The target was 2,3,4,5-tetrahydropyridine-2,6-dicarboxylate N-acetyltransferase.

Target sequence: MGKNYVDIEDGRGGTLRYRKHANGRGLIAHGAKVHPQAVVEAGAYVEPGAKVGAGAHVARGAWIEPEAIVGVNARIEAHAHIGQGAVIGDGATIGVRTEIGTGAHIARGAKIGDDETVAAGMNLDTDRKGLWLAA

Starting antibody Fv, with heavy (HC) and light (LC) chains each numbered sequentially: VH: QVQLQESGAGLVKPSETLSLTCGVAGGSINNYAWSWIRQPPGKGLEWIGEILSTGSTRYNPSLKSRVTISVDTSKSQFSLKLSSVTAADTAVYYCAREGRIGGVYYGFDYWGQGTLVTVSS VL: DIQMTQSPSILSASVGDRVTITCRASQSIDDYLAWYQQKPGKAPTLVIYIASKLQSGVPSRFSGTESGTEFTLTISSLQPDDFATYYCQQYEMDSWTFGQGTKLEIK

Folding the sequences together gives this model.
Amino acid sequence: MGKNYVDIEDGRGGTLRYRKHANGRGLIAHGAKVHPQAVVEAGAYVEPGAKVGAGAHVARGAWIEPEAIVGVNARIEAHAHIGQGAVIGDGATIGVRTEIGTGAHIARGAKIGDDETVAAGMNLDTDRKGLWLAA
Amino acid sequence: QVQLQESGAGLVKPSETLSLTCGVAGGSINNYAWSWIRQPPGKGLEWIGEILSTGSTRYNPSLKSRVTISVDTSKSQFSLKLSSVTAADTAVYYCAREGRIGGVYYGFDYWGQGTLVTVSS
Amino acid sequence: DIQMTQSPSILSASVGDRVTITCRASQSIDDYLAWYQQKPGKAPTLVIYIASKLQSGVPSRFSGTESGTEFTLTISSLQPDDFATYYCQQYEMDSWTFGQGTKLEIK
């Protein structure tokens, strides 16, 4: 096994430390909290203050911005972007390349399709159309 | 409020399998992680393992070869089997829920009352 | 495994005293630290989580602080109900571990 963390330059002369998550090898920033049974795939990032619940799955290339919350058993599909402080409810699914705006709330069990954009601060308590192919 | 209750045989013979069930009342077993913890008489606490409602498990490495945790969501129950027991496995066994706020897990916020299991001939 | 070492093992104190219990992690655990209170014959109960956050229903005389790998539980004015055994627990690494306990006894 190689080293369990990576230092990445922050573009301002400093570095941010990430550790590789045992379940999937995705990068978890210092100050993030990820349940050991969550999956964070290689190529995904979980930023400082973000939280990922048990059984959640953060797919390749997804980006969980600072302070965002990914609920228990939620699925964040490839290259999705969960904005700063956004809340993804338990069991919700966020489609491929979908962008969830800063501070938005996605209700438990909601399914947001592929290639969607959810506005900052929006509360969604129903599914949103898109090119969602599977849950 | 959520209530947890351990049940099972209180006396187990050496080399046999310890088997316990935790019933969960007053709340859903779904969307939480559930743990077993034990405490030998007069001693400290040892985490045994956890299970999700999906059946996914994680175990204490020191016990992993002998532990099986399972869940029956339709009965709101999860269970522990510990094989090949010795006197060292005599303990009070607790089931517990892993607490959460939003998507954040923290400590064990609800515990069963505990049940003593004695390993003796 | 991360070893959690509590001190003291036994603490004798009187009602009204300010008491401090210390827990040291063998390596960094960030703020992934909880404190539990356990009375004889009873299950543990959660007192502090995330090193410093007070669990709902716990009296405000309880507080937690952290400095590096050292964590403290403080009871600002000891009450009769507070005599118990206290455990810290880390939940940062794969195998969650408890400290060995601190028994808080009436002097």
């Amino acid at each position: 096994m190689g080293k369990n963390y990576v230092d990445i330059e922050d573009g301002r002369g400093g570095t941010l430390r990430y550790r590789k998550h045992a379940n999937g090898r995705g990068l978890i920033a210092h100050g993030a909290k990820v349940h050991p049974q969550a999956v964070v795939e290689a190529g995904a990032y979980v930023e400082p203050g973000a939280k990922v619940g048990a059984g959640a799955h953060v797919a390749r290339g997804a980006w969980i911005e600072p302070e965002a919350i990914v609920g228990v058993n939620a699925r964040i599909e490839a290259h999705a972007h969960i904005g700063q402080g956004a809340v993804i409810g338990d069991g919700a699914t966020i489609g491929v390349r979908t962008e969830i705006g800063t501070g938005a709330h996605i209700a438990r069990g909601a399914k947001i399709g592929d290639d969607e954009t959810v506005a900052a601060g929006m509360n969604l308590d129903t599914d949103r159309k898109g090119l969602w192919l599977a849950a | 409020q959520v209530q947890l209750q351990e049940s099972g045989a209180g006396l187990v013979k050496p080399s046999e399998t310890l088997s316990l069930t935790c019933g969960v009342a007053g709340g859903s077993i779904n969307n939480y992680a559930w743990s077993w913890i034990r405490q030998p008489p007069g001693k400290g606490l040892e985490w045994i393992g956890e299970i999700l409602s999906t059946g996914s498990t994680r175990y204490n490495p020191s016990l992993k070869s002998r532990v099986t945790i399972s869940v029956d969501t339709s009965k709101s129950q999860f269970s522990l089997k510990l094989s090949s027991v010795t006197a060292a496995d005599t303990a009070v066994y607790y089931c517990a829920r892993e607490g959460r706020i939003g998507g954040v897990y923290y400590g064990f916020d609800y515990w069963g009352q505990g049940t003593l299991v004695t390993v003796s001939s | 495994d991360i070893q959690m070492t509590q001190s003291p093992s036994i603490l004798s104190a009187s009602v009204g005293d300010r008491v401090t219990i210390t827990c040291r992690a063998s390596q960094s655990i960030d703020d992934y630290l909880a404190w539990y209170q356990q009375k004889p014959g009873k299950a543990p109960t959660l007192v502090i989580y995330i090193a410093s956050k007070l669990q709902s229903g716990v009296p405000s005389r309880f507080s937690g602080t952290e400095s590096g790998t050292e964590f403290t539980l403080t009871i600002s004015s000891l009450q009769p109900d507070d005599f118990a055994t206290y455990y810290c627990q880390q939940y940062e690494m794969d195998s969650w571990t408890f400290g060995q306990g601190t028994k808080l006894e009436i002097k």

All structures and effects on binding below are a computational model's plausible estimates, and none was measured.

## Mutant 1: HC Arg58Asn

Predicted binding deteriorated sharply after HC Arg58Asn, so the starting design remained the template, meaning the best design so far. This CDR-H2 arginine had rested against target Pro36 and Gln37. The mutant could not be placed reliably, perhaps because asparagine was too short and polar to cover that surface.

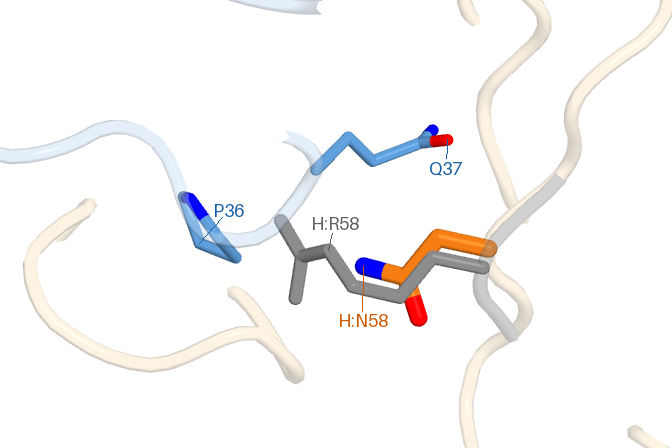
HC Arg58Asn, with the old side chain in gray, the new one in orange and target Pro36 and Gln37 in blue. Throughout, dashed lines are the polar contacts of just the one model drawn; a bond that most other predictions lack is treated as absent in the text.

## Mutant 2: HC Arg58Met

HC Arg58Met strengthened predicted binding and was carried into the template. Methionine lay against target Pro36 and Gln37, as arginine had. A long, flexible side chain without a charge probably suited the nonpolar proline ring better.

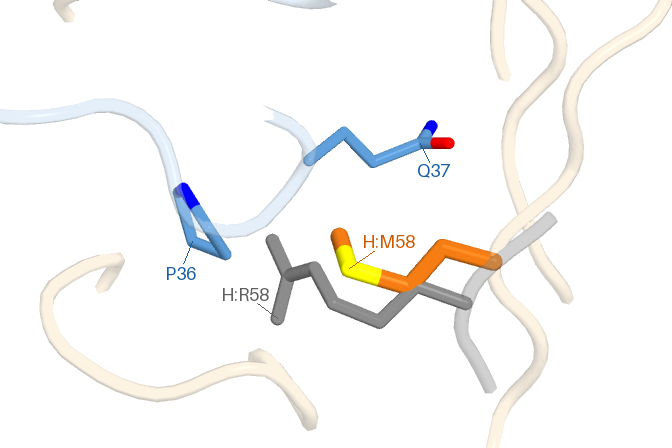
HC Arg58Met beside target Pro36 and Gln37.

## Mutant 3: HC Glu50Thr

Compared with the template, HC Glu50Thr was predicted to be far worse. The CDR-H2 glutamate had hydrogen-bonded to target Gln37, and no dependable complex emerged without it. Threonine probably lacked the reach to keep that bond.

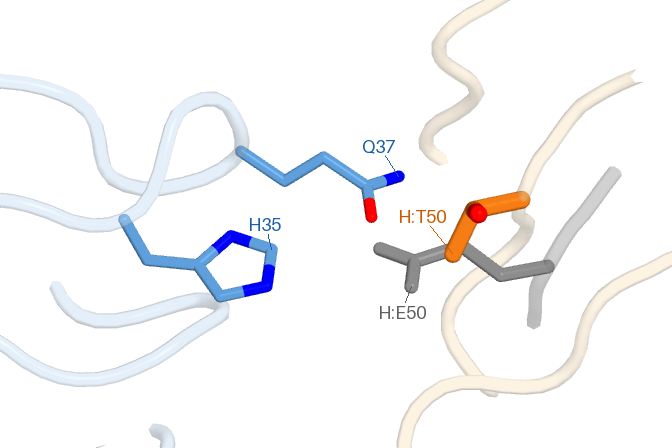
HC Glu50Thr beside target His35 and Gln37.

## Mutant 4: HC Tyr105Leu

According to the model, HC Tyr105Leu greatly diminished binding. The CDR-H3 tyrosine had packed against target His35 and Pro36, whereas the mutant's placement was uncertain. Leucine's hydrophobicity apparently could not replace a flat aromatic face against those rings.

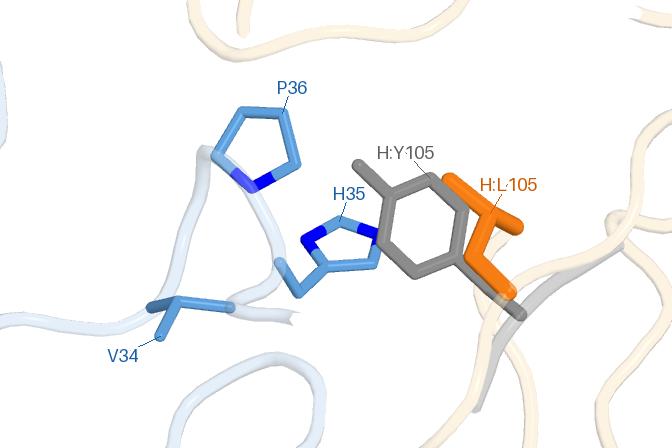
HC Tyr105Leu with target Val34, His35 and Pro36.

## Mutant 5: HC Arg100Ser

After HC Arg100Ser, the antibody was expected to bind much more loosely. This CDR-H3 arginine had leaned on target Val72 and formed a salt bridge with target Asp90. Serine offered neither length nor charge, which may explain why no convincing pose was found.

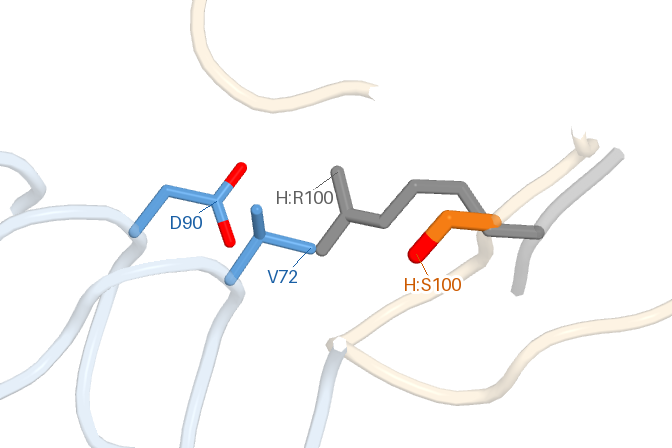
HC Arg100Ser near target Val72 and Asp90.

## Mutant 6: HC Leu52Tyr/LC Met93Glu

The HC Leu52Tyr/LC Met93Glu form performed far worse than the template in the prediction. HC Leu52 in CDR-H2 had sat against target Gln37 and Ala54, while LC Met93 in CDR-L3 had only grazed target Pro36. The mutant had no trustworthy pose, and the added bulk, the new charge or both could have been responsible.

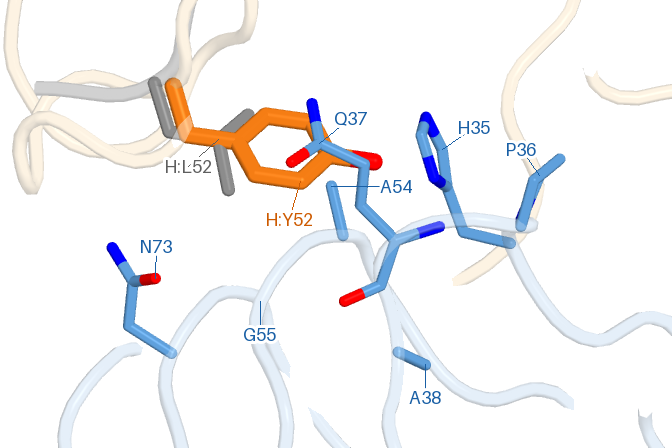
HC Leu52Tyr laid onto the earlier design's pose, with target residues including Gln37, Ala54 and Asn73.

## Mutant 7: HC Leu52Phe

Modelled binding deteriorated severely after HC Leu52Phe. Leucine's fit against target Gln37 and Ala54 gave way to an uncertain complex. Since phenylalanine is also hydrophobic, its size or shape was the likely problem, and the earlier tyrosine may have shared it.

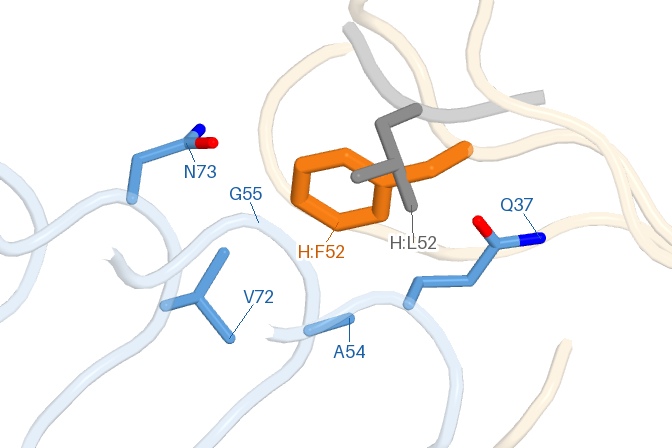
HC Leu52Phe with target Gln37, Ala54, Gly55, Val72 and Asn73.

## Mutant 8: LC Glu92Ser

LC Glu92Ser greatly weakened predicted binding and left the pose unresolved. This CDR-L3 glutamate only brushed target Arg19 and Pro36 in the template, too little to explain the loss. Its salt bridge with target Arg19 in the starting design suggested that the negative charge mattered.

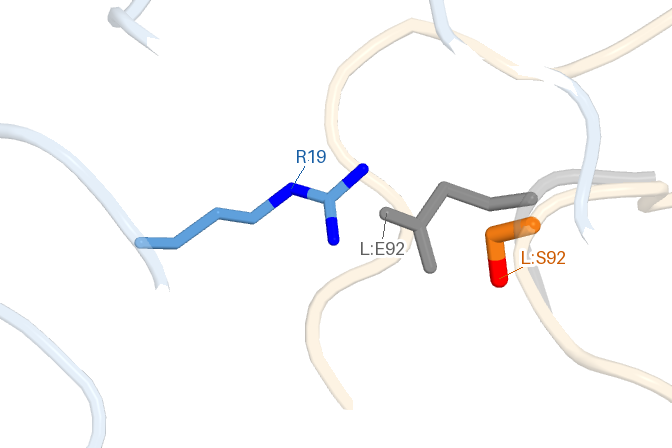
LC Glu92Ser near target Arg19.

## Mutant 9: LC Asp94Met

Set against the template, LC Asp94Met came out far worse in the model. The CDR-L3 aspartate had made only glancing contact with target Pro36, yet the mutant could not be positioned with confidence. The contacts did not explain this result.

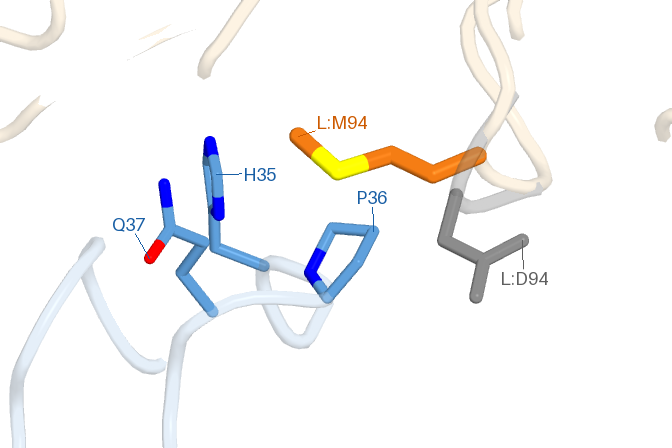
LC Asp94Met with target His35, Pro36 and Gln37.

## Mutant 10: HC Val104Gln/LC Met93Leu

By the model's account, HC Val104Gln/LC Met93Leu likely enhanced binding, and both substitutions entered the template. In CDR-H3, glutamine packed against target Lys51 as valine had. LC Leu93 kept a faint contact with target Pro36 and also skimmed target Arg19. A polar amide may have been a better neighbor for lysine, but neither substitution was tested alone, so the gain belonged to the pair.

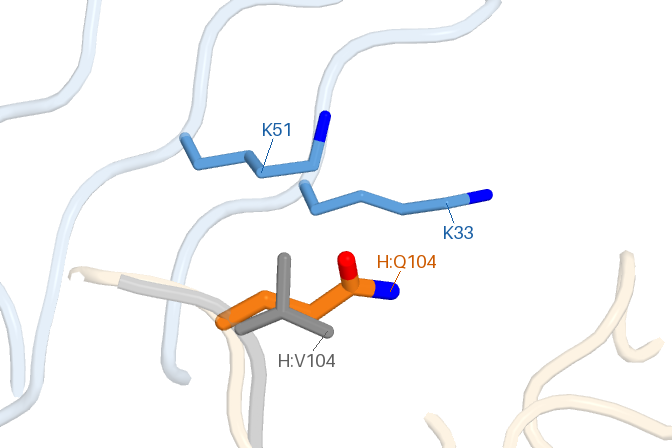
HC Val104Gln near target Lys33 and Lys51.

## Mutant 11: LC Tyr32Gln

With LC Tyr32Gln, the antibody was predicted to hold the target much more loosely. The CDR-L1 tyrosine had lain against target Lys33, and the mutant yielded no reliable arrangement. The ring probably gave the lysine's hydrocarbon stem a broad surface that glutamine could not supply.

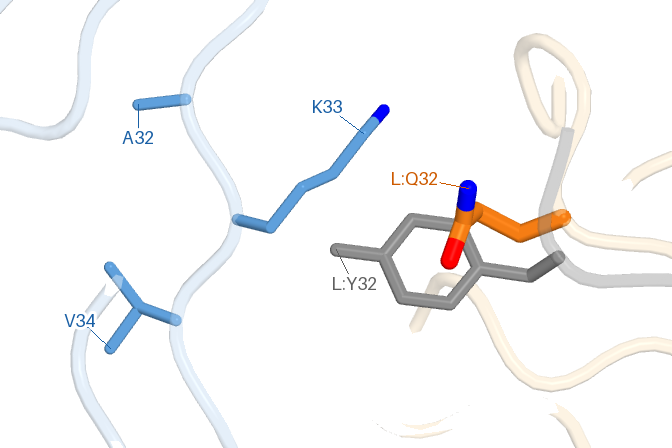
LC Tyr32Gln beside target Ala32, Lys33 and Val34.

## Mutant 12: HC Glu50Tyr/LC Asp31Glu

The HC Glu50Tyr/LC Asp31Glu form fell far below the template in computed binding. HC Glu50 had hydrogen-bonded to target Gln37, and LC Asp31 in CDR-L1 had formed a salt bridge with target Lys33. The new complex was too uncertain to interpret. Tyrosine may have crowded a polar site, or the longer glutamate may have misplaced its charge, but the effects could not be separated.

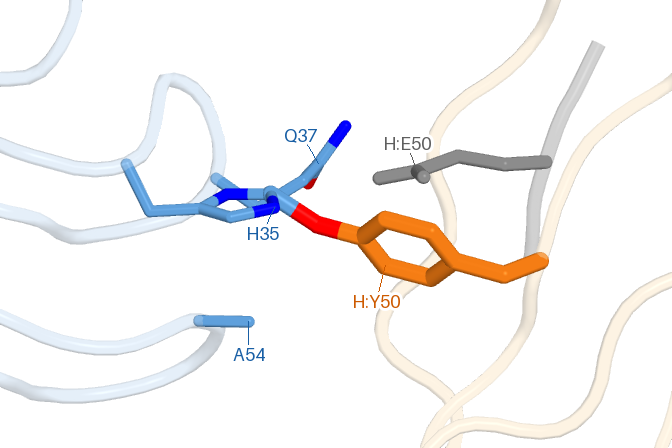
HC Glu50Tyr with target His35, Gln37 and Ala54.

## Mutant 13: HC Gly103Ala

Predicted binding improved greatly after HC Gly103Ala, which joined the template. The CDR-H3 glycine had lightly touched target Lys51, Val52, Gly53, Ile69 and Val70. Alanine packed against target Lys51, and neighboring HC Gln104 gained a hydrogen bond to the same lysine. The added methyl group may have filled a small gap and steadied the loop, lining up the glutamine.

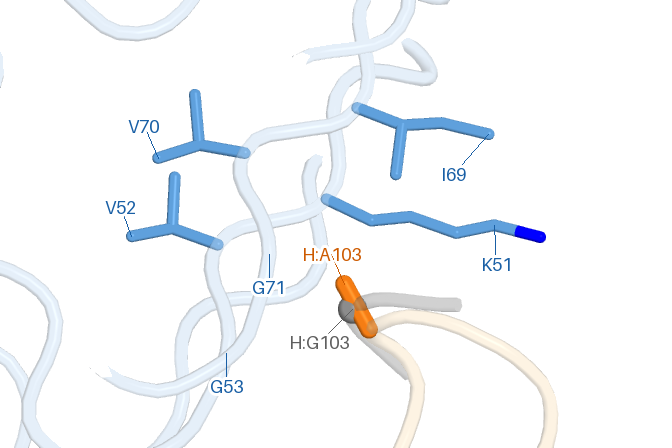
HC Gly103Ala with target Lys51 to Gly53 and Ile69 to Gly71.

## Mutant 14: LC Ser28Arg

LC Ser28Arg weakened modelled binding by a wide margin. The CDR-L1 serine had just reached target Lys3, whereas arginine found no consistent partner and the antibody shifted on the target. Repulsion between the positive side chains was a plausible cause.

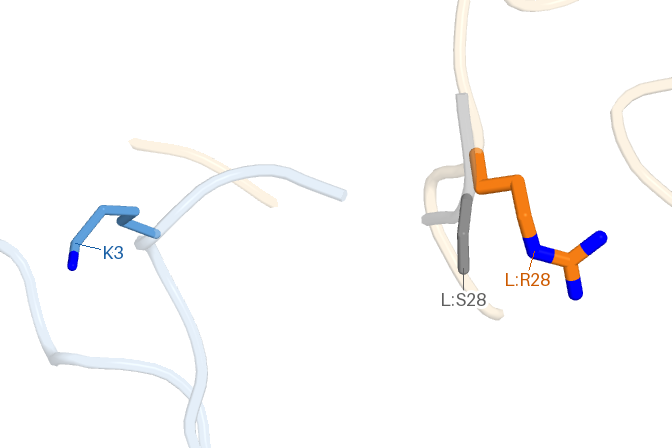
LC Ser28Arg near target Lys3.

## Mutant 15: HC Glu50Gln/HC Leu52Ser

Relative to the template, HC Glu50Gln/HC Leu52Ser was computed to be worse. HC Gln50 still hydrogen-bonded to target Gln37, now also through a backbone bond, but lost the packing there and the bond to target His35 that glutamate made in this template. HC Ser52 scarcely met target Gln37 and no longer reached target Ala54.

Nearby, HC Ser53 gained a hydrogen bond to target Asn73, and HC Ser56 exchanged its bond to target Gln37 for a backbone one. HC Thr57 lost its backbone bond to target Gln37, and HC Gln104 lost its bond to target Lys51. The new bonds apparently did not repay these losses, although neither substitution could be blamed alone.

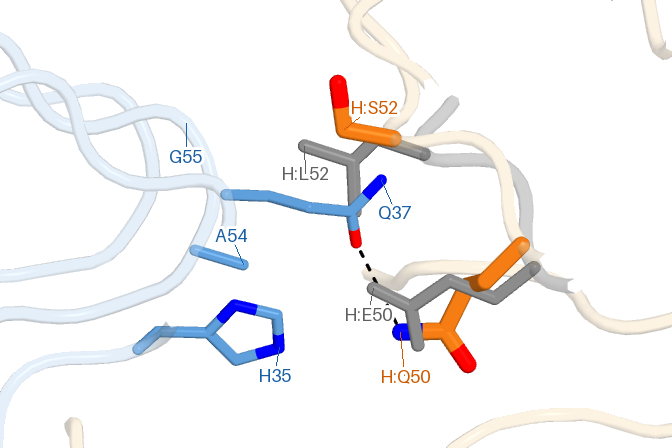
HC Glu50Gln/HC Leu52Ser with target His35, Gln37, Ala54 and Gly55.

## Mutant 16: HC Ser56Asn

The model suggested that HC Ser56Asn had little effect on binding, and the template kept serine. The hydrogen bond from this CDR-H2 position to target Gln37 dwindled to a marginal contact, so that particular bond appeared dispensable.

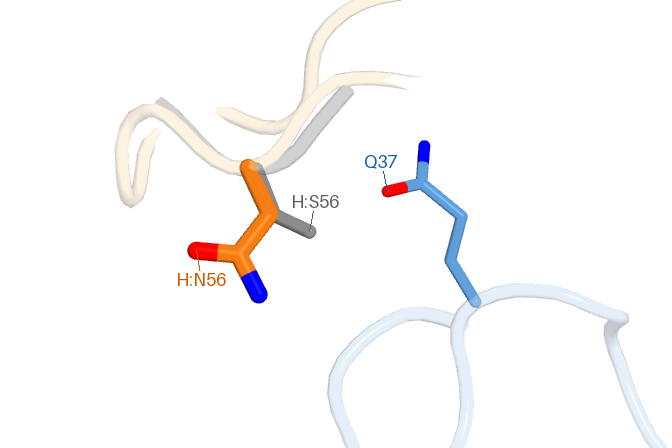
HC Ser56Asn beside target Gln37.

## Mutant 17: HC Tyr105Gln

After HC Tyr105Gln, the antibody was expected to bind far less tightly. Glutamine kept tyrosine's packing against target His35 but lost that against target Pro36. Together with the leucine result, this suggested that the site needed an aromatic ring broad enough to span both.

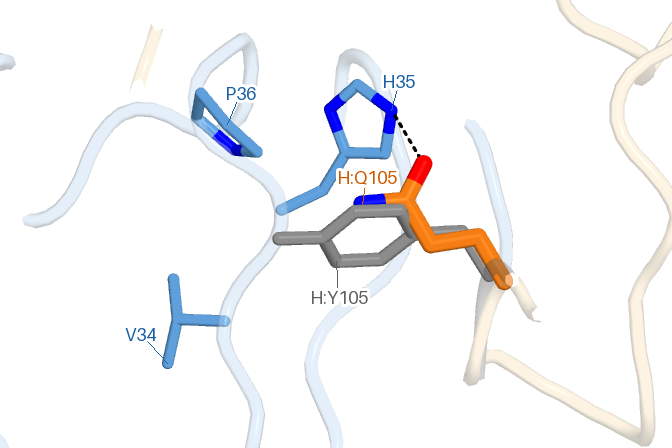
HC Tyr105Gln with target Val34, His35 and Pro36.

## The resulting design

The best design carried HC Arg58Met/HC Gly103Ala/HC Val104Gln/LC Met93Leu. It was predicted to bind far better than the start, with a confidently modelled interface.

Its sequence: VH: QVQLQESGAGLVKPSETLSLTCGVAGGSINNYAWSWIRQPPGKGLEWIGEILSTGSTMYNPSLKSRVTISVDTSKSQFSLKLSSVTAADTAVYYCAREGRIGAQYYGFDYWGQGTLVTVSS VL: DIQMTQSPSILSASVGDRVTITCRASQSIDDYLAWYQQKPGKAPTLVIYIASKLQSGVPSRFSGTESGTEFTLTISSLQPDDFATYYCQQYELDSWTFGQGTKLEIK

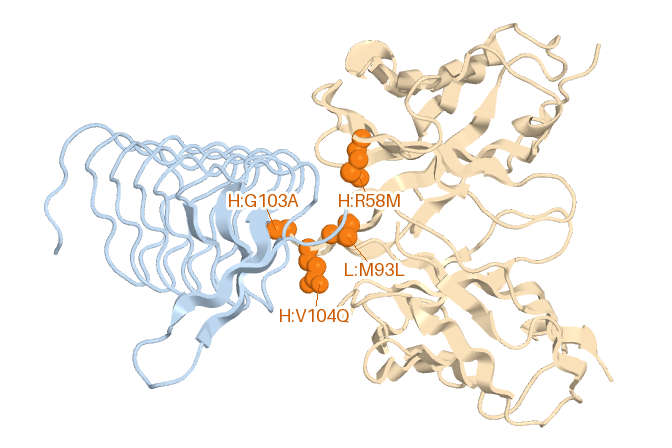
The whole final complex, with the target in pale blue, the antibody in pale orange and the side chains that differ from the start as orange spheres.

## What the predictions favored

The predictions favored an interface centered on target His35, Pro36 and Gln37. HC Glu50 and HC Glu98 supplied hydrogen bonds there, while HC Tyr105 and LC Trp96 covered the proline, although HC Glu98 and LC Trp96 were never varied. The preferred side chains were glutamate at HC 50, a medium-sized aliphatic one at HC 52, a long uncharged one at HC 58 and an aromatic one at HC 105. HC 56 accepted serine or asparagine.

Around that center, target Lys51 was best served by alanine at HC 103 beside glutamine at HC 104, the latter tested only together with leucine at LC 93. Complementary charges lined the edges: HC Arg100 met target Asp90, LC Asp31 met target Lys33 alongside the ring of LC Tyr32, and LC Glu92 met target Lys3 in the final model.

The predictions argued against short polar replacements at HC 50, 58 or 100, aromatic bulk at HC 52, loss of the ring at HC 105 or LC 32, and arginine at LC 28. They also favored keeping the acidic residues at LC 92 and 94, even where their contacts looked slight.